The target was a thiol reductase thioredoxin from Bacillaceae, possibly a single domain of the full protein: MNEWTREKLLEEIEGEETLSVVYFYTPMCGTCGLASKMLNITKELFPNLVFGQIDVNYARELALKWEIESVPCVIVFYKGKLLEKKYALQSVEHLYHWFNELQSKIN

The starting binder was a nanobody, numbered sequentially rather than by an antibody scheme: EVQLVESGGGLVQAGGSLRLSCAASGFTVSEAILYWYRQAPGKEREWVAAIYIDGSTEYADSVKGRFTISRDNSKNTVYLQMNSLKPEDTAVYYCNVMIMIPSGAARYYWGQGTQVTVSS

The two are predicted to dock like this:
């Protein structure tokens, strides 16, 4: 997944035609490496979605705005609005079903 | 149980100084990143300062040169020294930490805050 600045993140979530999937992490997080691997695998199954990641320390005020309580955290945006937020990623299978469900909701 | 308890707030005249304390329990302050935030009436909470694990510090532009974050590992406490206070520094000040929990995730914890009021 592409590493985003705060400014790039704000630009990408305004996308009008597809979901934007944003992965929040921090280097000190013990499970964020596994979460990153699961998301990178799942990303290959959704070439029409936009995926990016950001270290939450570079998005402190956004973490407050979106009420991020812990990392790893994935937020899915549609047309600039927070659609869903998850902390427990569990598996590639759970992520696959989750993104499929969200795609069906926007069409 | 992770807890953060802020103290040292109060009423002070513009140009004055206060030192805020954040007493931590349930984790070691030298092994975590600690932050100060503040929230003025009718405004969103904003970041003020950070102290990183290696002891380096970072400040919001609005407080650079006036505020100093520090820690005392023997007391497991983080401080915010606030000098040259202005009425616009009036806010509730919160201590905040992100630490790794047993599941391996990193989680934010907040104190209850301490009120700072700067009179003109």
């Amino acid at each position: 997944m592409n590493e985003w600045t705060r400014e790039k993140l704000l630009e990408e979530i305004e996308g009008e035609e597809t979901l934007s999937v944003v992965y929040f992490y921090t280097p000190m997080c013990g499970t964020c490496g596994l979460a990153s691997k699961m998301l990178n695998i799942t990303k290959e199954l959704f070439p029409n979605l936009v995926f990016g990641q950001i270290d939450v320390n570079y998005a402190r005020e956004l973490a407050l705005k979106w009420e991020i309580e812990s990392v790893p955290c994935v937020i899915v945006f549609y047309k600039g609005k927070l659609l869903e937020k998850k902390y427990a990623l569990q598996s590639v299978e759970h992520l696959y079903h989750w993104f499929n469900e969200l795609q069906s909701k926007i069409n | 149980e992770v807890q953060l308890v802020e103290s040292g707030g109060g009423l002070v005249q513009a140009g004055g100084s206060l030192r805020l304390s954040c007493a931590a329990s349930g984790f070691t302050v030298s092994e975590a990143i600690l932050y100060w935030y503040r929230q003025a009436p009718g405004k969103e909470r904003e970041w003020v300062a950070a102290i990183y694990i290696d002891g380096s510090t970072e400040y919001a532009d609005s407080v650079k040169g006036r505020f100093t974050i520090s820690r005392d590992n023997s007391k497991n406490t983080v401080y915010l020294q606030m000098n040259s206070l202005k009425p616009e520094d009036t806010a509730v000040y919160y201590c905040n930490v992100m630490i790794m929990i047993p599941s391996g995730a990193a989680r934010y914890y907040w104190g209850q805050g301490t009120q700072v009021t700067v009179s003109s």

The site comprised target loop residues T26, M28 to G30, V56, N57 and I68 to P72, along with helical T31, R60 and L64. The nanobody's CDR3 made backbone hydrogen bonds to target G30, T31, E69 and V71. Its Y35, W47 and E58 gathered around target R60, while framework Y37, R45 and W110 covered target L64. All structures and outcomes here are model predictions, and experiments might show otherwise.

Round 1 made I99A/Y108F in CDR3. I99 had only grazed target M28, while Y108 lay against target E69 and hydrogen-bonded to it through the backbone. Predicted binding was improved, and this became the working design. F108 kept both interactions and added target V56, A99 stayed peripheral, and binder M98 traded target V71 for M28. A ring without a hydroxyl may suit the nonpolar V56, though neither substitution was tested alone.

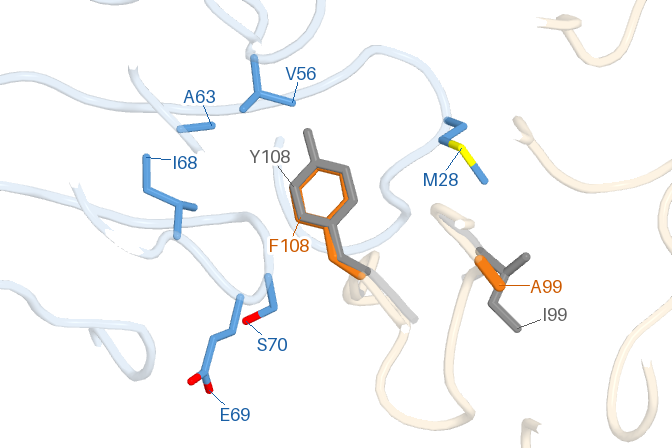
Y108F and I99A near target M28, V56 and E69, with old side chains gray, new ones orange and target residues blue. These views use one predicted model apiece and draw its polar contacts as dashes; the text counts only contacts that most of the models share.

Round 2 tried Y52L/R107F. Y52 in CDR2 had hydrogen-bonded to target R60, and R107 in CDR3 had rested on target S70. Computed binding went down. L52 hardly reached R60, F107 still met S70, and binder A106 lost target C29. Leucine cannot replace a hydroxyl's hydrogen bond, and the ring at 107 found no new partner to compensate.

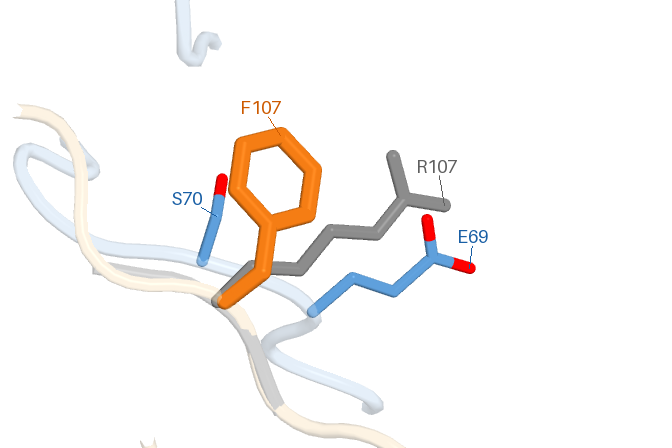
R107F beside target E69 and S70.

Round 3 combined M98W/R107K in CDR3, where M98 had contacted target T26, M28 and V56, and R107 target S70. The variant was expected to be a much weaker binder. W98 left T26 and M28 for the target's I68 to V71 stretch, and K107 made only glancing contact. Binder F108 lost its packing against V56 and E69, and binder R45 lost L64. The large indole probably competed for space with F108.

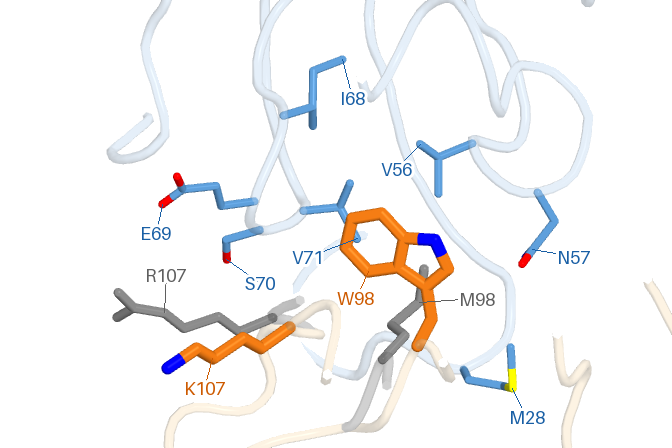
M98W and R107K with target M28, V56 and I68 to V71.

In round 4 the substitutions were Y35F/A105F. Y35 in CDR1 had hydrogen-bonded to target N57 and leaned on R60, while A105 in CDR3 lightly touched target C29, T31, V71 and P72. Predicted binding was reduced. F105 settled against target V71, P72 and Y87, but F35 met N57 without a hydrogen bond, and binder I33 and M98 both left target M28. The added contacts apparently did not repay these losses.

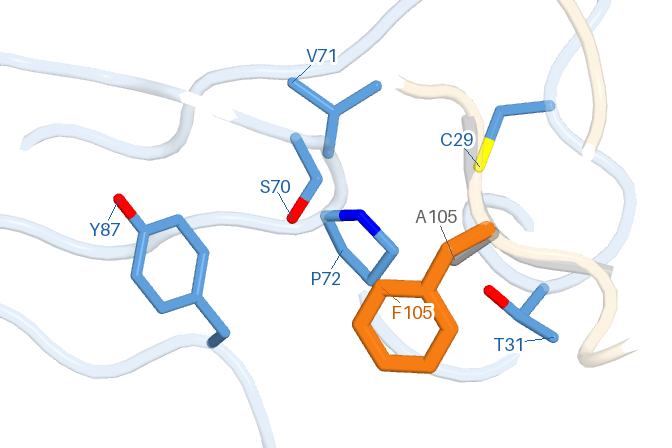
A105F among target C29, T31, V71, P72 and Y87.

Round 5 introduced Y35Q/M98A, replacing the tyrosine at target N57 and R60 and the methionine at target T26, M28 and V56. Computed binding fell sharply. The nanobody shifted to a different pose, with Q35 against target I41 and V92 and A98 faintly touching target L45. Shrinking both central side chains probably left too little to hold the original arrangement.

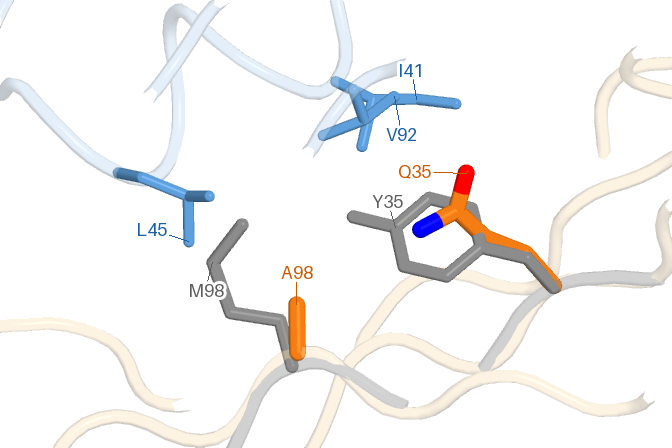
M98A and Y35Q near target I41, L45 and V92, with the old binder laid onto the new pose.

Round 6 tested A105K/R107K. A105 had sat loosely by target C29, T31, V71 and P72, and R107 against target S70. Predicted binding was greatly reduced. Both lysines merely brushed the target, although binder M100 gained target M28 and C29. A charge at 105 may be costly beside a largely nonpolar patch, but the contacts do not explain so large a drop.

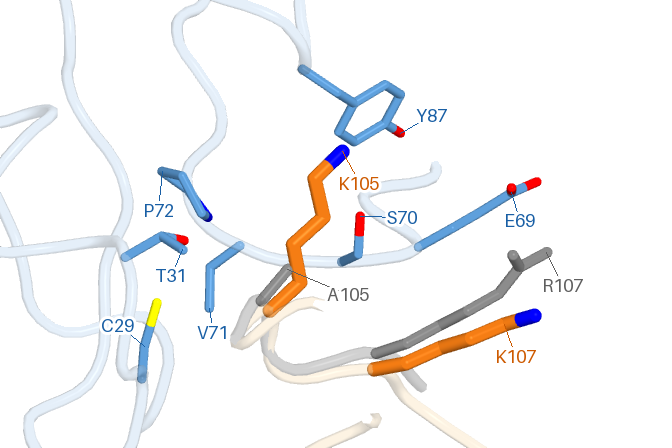
A105K and R107K near target C29, T31, E69 to P72 and Y87.

Round 7 brought E58D/M98L/M100Q/R107K. E58 in CDR2 had formed a salt bridge with target R60. In CDR3, M98 had contacted target T26, M28 and V56, M100 had skimmed M28 and G30, and R107 had met S70. The result was expected to be a stronger binder and became the working design. D58 preserved the salt bridge, L98 retained T26, and K107 lay on S70. Q100 gained a hydrogen bond to the target's G30 backbone, which plausibly helped, though credit cannot be divided. Lysine was evidently acceptable at 107 here, pointing suspicion at its partners in rounds 3 and 6.

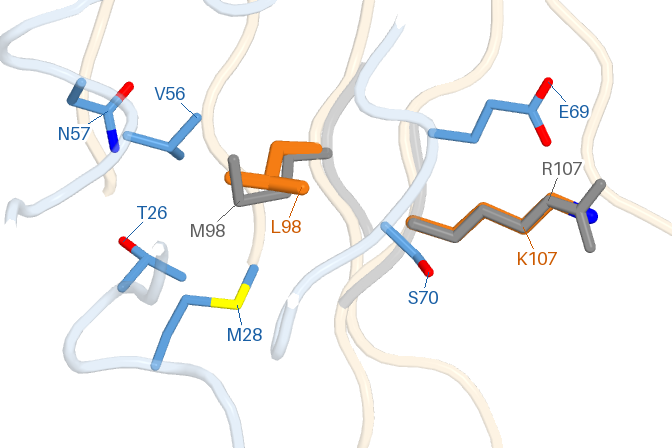
M98L and R107K with target T26, M28, V56 and S70.

Round 8 made L98I/F108Y, where L98 had rested on target T26 and F108 on target V56 and E69. Computed binding declined. Y108 kept those contacts and the backbone bond and added target I68, but I98 made only slight contact with its surroundings. Isoleucine branches closer to the backbone and may fit less well than leucine, though the restored hydroxyl could also have mattered.

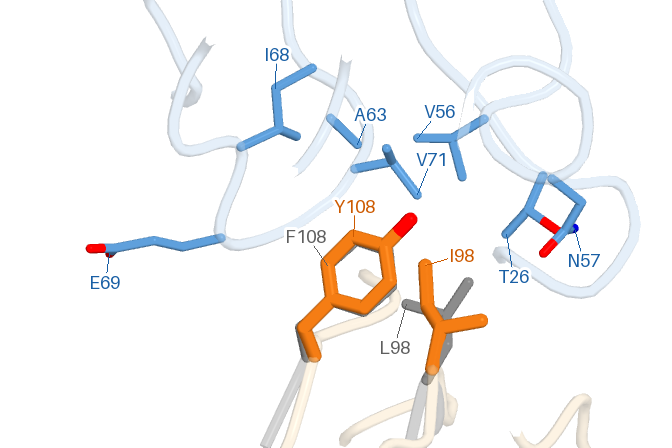
F108Y and L98I near target T26, V56, I68, E69 and V71.

Round 9 changed CDR3 with G104L/A106V. G104 had made backbone hydrogen bonds to target G30 and T31, while A106 touched target C29 and bonded to the V71 backbone. The variant was expected to be a far weaker binder. V106 kept its interactions and reached target T26, M28 and V71, but L104 lost the T31 bond and binder Q100 lost its bond to G30. Extra bulk probably disturbed the close approach of the two backbones.

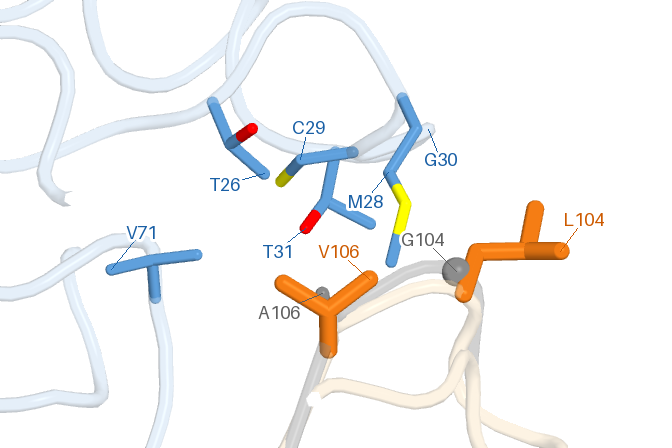
A106V and G104L beside target T26, M28 to T31 and V71.

Round 10 paired I53E/F108H. I53 in CDR2 had lain against target M28, and F108 against target V56 and E69. Predicted binding dropped steeply. E53 remained on M28, H108 kept E69 but lost V56, and binder Q100 again lost its G30 bond. Both substitutions put polar groups where hydrophobic ones had met nonpolar target side chains, a likely cost.

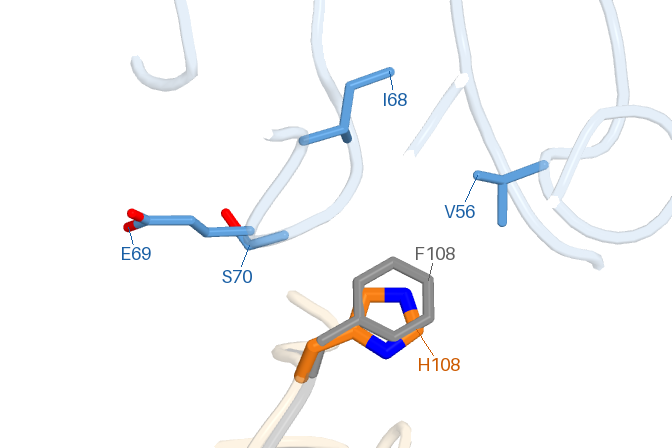
F108H near target V56, I68, E69 and S70.

Round 11 applied Y35H/A99G/G104I/F108K. Y35 had engaged target N57 and R60, A99 had grazed M28, G104 had bonded to G30 and T31, and F108 had covered V56 and E69. Computed binding went down heavily. No reliable pose emerged, so there were no new contacts to interpret. Altering several anchors at once may simply have removed too much.

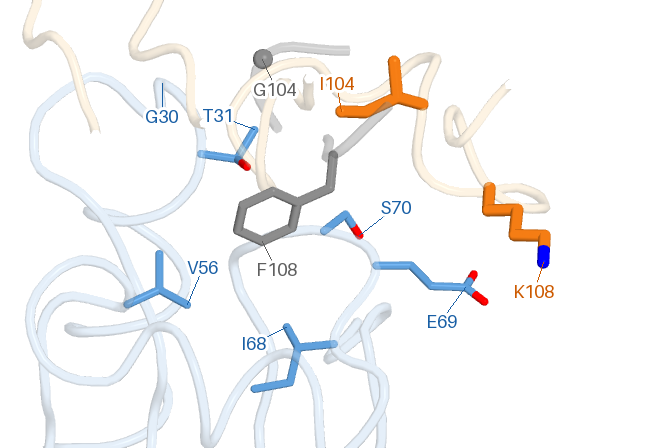
F108K and G104I near target G30, T31, V56 and E69, with the variant laid onto the earlier design's pose.

In round 12, Y35N/G104S replaced the tyrosine at target N57 and R60 and the glycine bonded to target G30 and T31. Predicted binding was much reduced. Binder N35 hydrogen-bonded to R60 instead of N57, binder D58 lost its salt bridge, and S104 no longer made the backbone bonds. Both ends of the interface seem to have loosened.

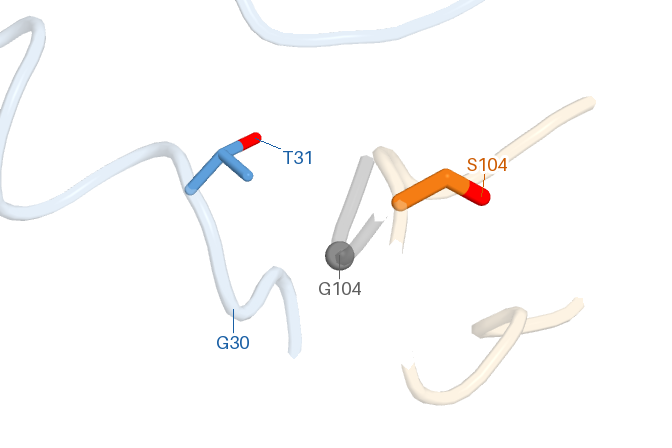
G104S beside target G30 and T31.

Round 13 made Y52D/S103T. Y52 had lain against target N57 and hydrogen-bonded to R60, while S103 in CDR3 just reached target T31. Computed binding went up, and the variant became the working design. D52 hydrogen-bonded to N57, and T103 remained marginal. Binder I33 gained target N57, L98 gained M28, and Q100 moved its bond to the M28 backbone. A short polar residue at 52, offering a hydrogen bond that leucine could not, may have let the neighbors settle closer, although T103 could have contributed.

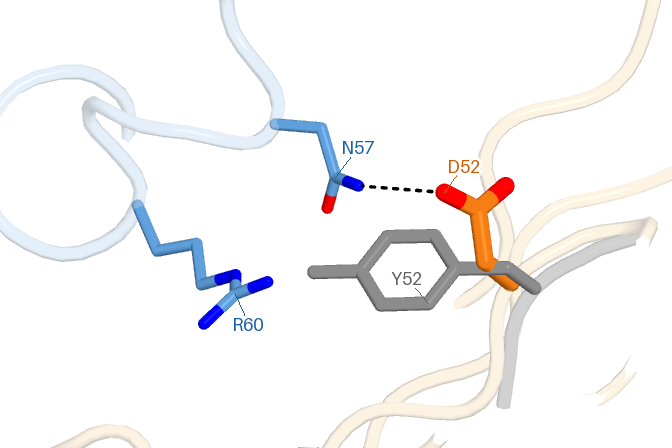
Y52D with target N57 and R60.

Round 14 tried D58S/T103R. D58 had been nestled against target R60 in a salt bridge, and T103 had lightly touched target T31. This was expected to be a much weaker binder. S58 offered R60 only a hydrogen bond, R103 gained nothing, and binder Y35 lost its packing against target N57. Giving up the charge pair is the likeliest explanation.

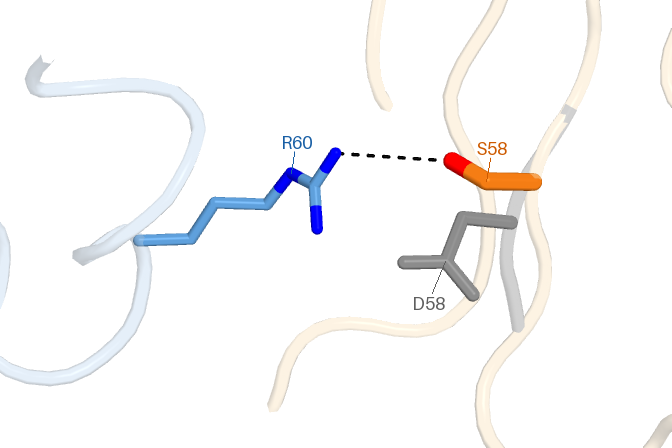
D58S beside target R60.

Round 15 tested A32I/G104S. A32 in CDR1 had no consistent target contact, whereas G104 bonded to the backbone of target G30 and T31. Predicted binding was again greatly reduced. I32 stayed clear of the target, S104 kept the bonds this time, and binder Y35 lost its packing against target N57. The contacts explain little here. The loop may need a backbone shape that comes most easily to glycine, or I32 may have disturbed CDR1.

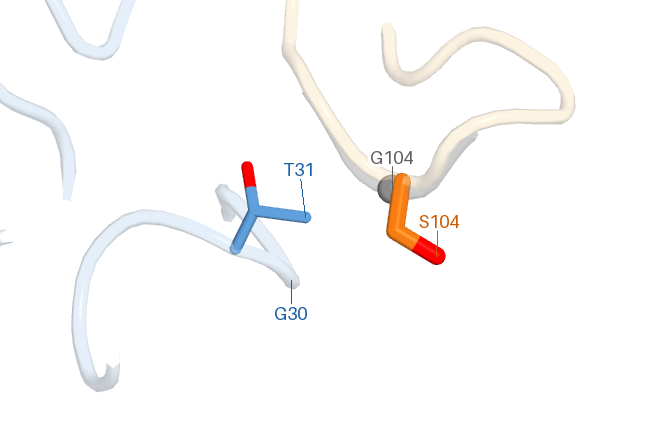
G104S against target G30 and T31.

Round 16 introduced I33L/D58E. I33 in CDR1 had touched target M28 and N57, and D58 had paired with target R60. Predicted binding was essentially unchanged, and the working design stayed as it was. L33 kept N57 but lost M28, E58 kept the salt bridge, and binder Q100 switched its bond back to target G30. The charge at 58 appears to matter more than the side chain's length.

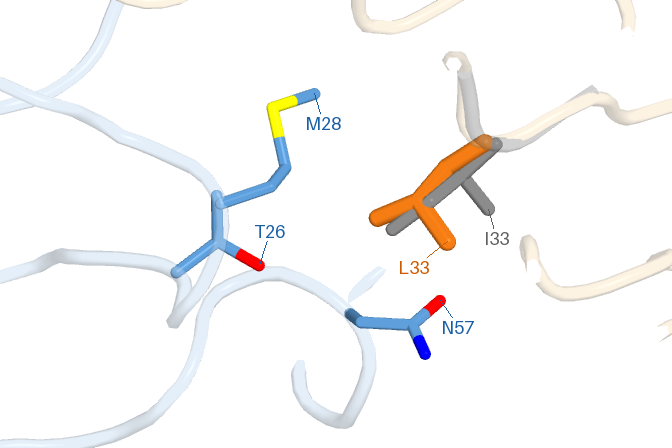
I33L near target T26, M28 and N57.

Round 17 made D52T/L98R, where D52 had hydrogen-bonded to target N57 and L98 had contacted target T26 and M28. Computed binding fell a long way. The complex could not be placed with confidence. A long, charged arginine would plausibly fit poorly in the mostly nonpolar space around 98, though T52 may share the blame.

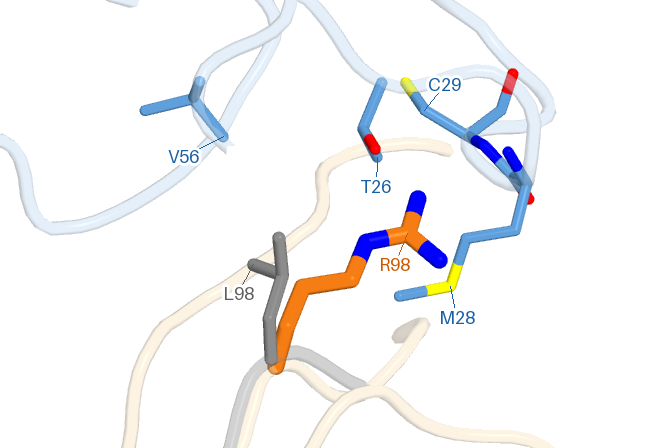
L98R near target T26, M28, C29 and V56, with the variant laid onto the earlier design's pose.

Round 18 combined E31G/I53T. Binder E31 in CDR1 had skimmed target M28, and I53 had rested against it. Computed binding stayed about level, and the variant was not carried forward. G31 remained marginal, T53 had no lasting contact, and binder Q100 lost its bond to the M28 backbone. These edge contacts seem dispensable, suggesting that round 10 suffered from the new charge at 53 or from H108 rather than from losing isoleucine.

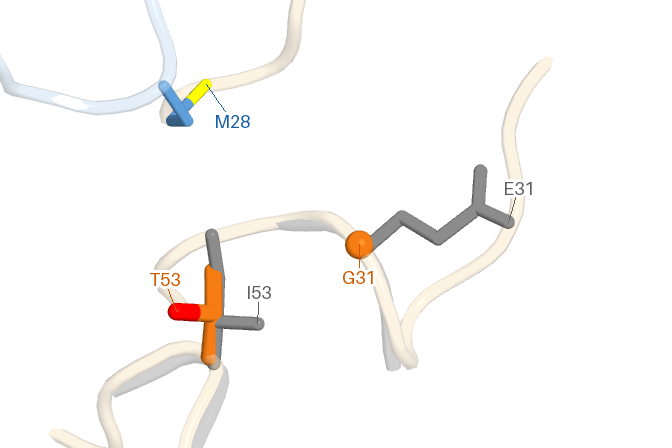
I53T and E31G beside target M28.

The best design came from round 13 and carried Y52D/E58D/M98L/I99A/M100Q/S103T/R107K/Y108F. It had a confidently modelled interface and was expected to be a much stronger binder than the start: EVQLVESGGGLVQAGGSLRLSCAASGFTVSEAILYWYRQAPGKEREWVAAIDIDGSTDYADSVKGRFTISRDNSKNTVYLQMNSLKPEDTAVYYCNVLAQIPTGAAKFYWGQGTQVTVSS

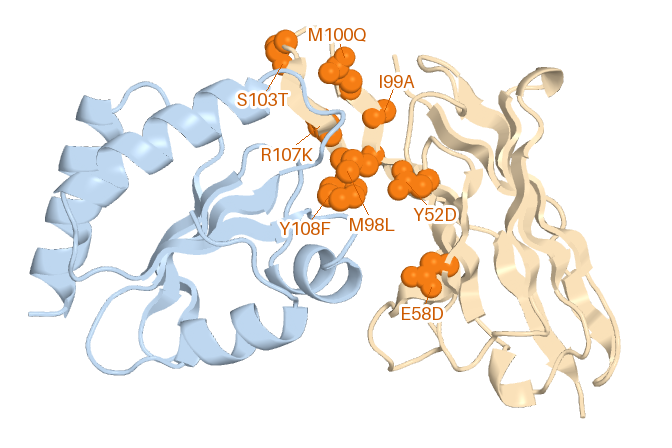
The whole final complex, with the target pale blue, the binder pale orange and side chains that differ from the start as orange spheres.

With the caveat that substitutions were always tested in groups, the predictions favored a CDR3 lying backbone to backbone with target G30, T31, E69 and V71, using glycine at binder position 104 and alanine at 105 and 106. They favored leucine at 98 against target T26 and M28, phenylalanine at 108 over target V56, I68 and E69, and glutamine at 100 within reach of the target backbone. Target N57 and R60 were best served by binder Y35, aspartate at 52 and either acidic residue at 58, while the unaltered framework covered target R60 and L64. Binder positions 31, 33 and 53 tolerated some change, and 107 accepted lysine or arginine. The changes to avoid, on these predictions, were replacing Y35 or G104, enlarging 105 or 106, removing the charge at 58, putting a bulky, tiny or charged residue at 98, and putting histidine or lysine at 108.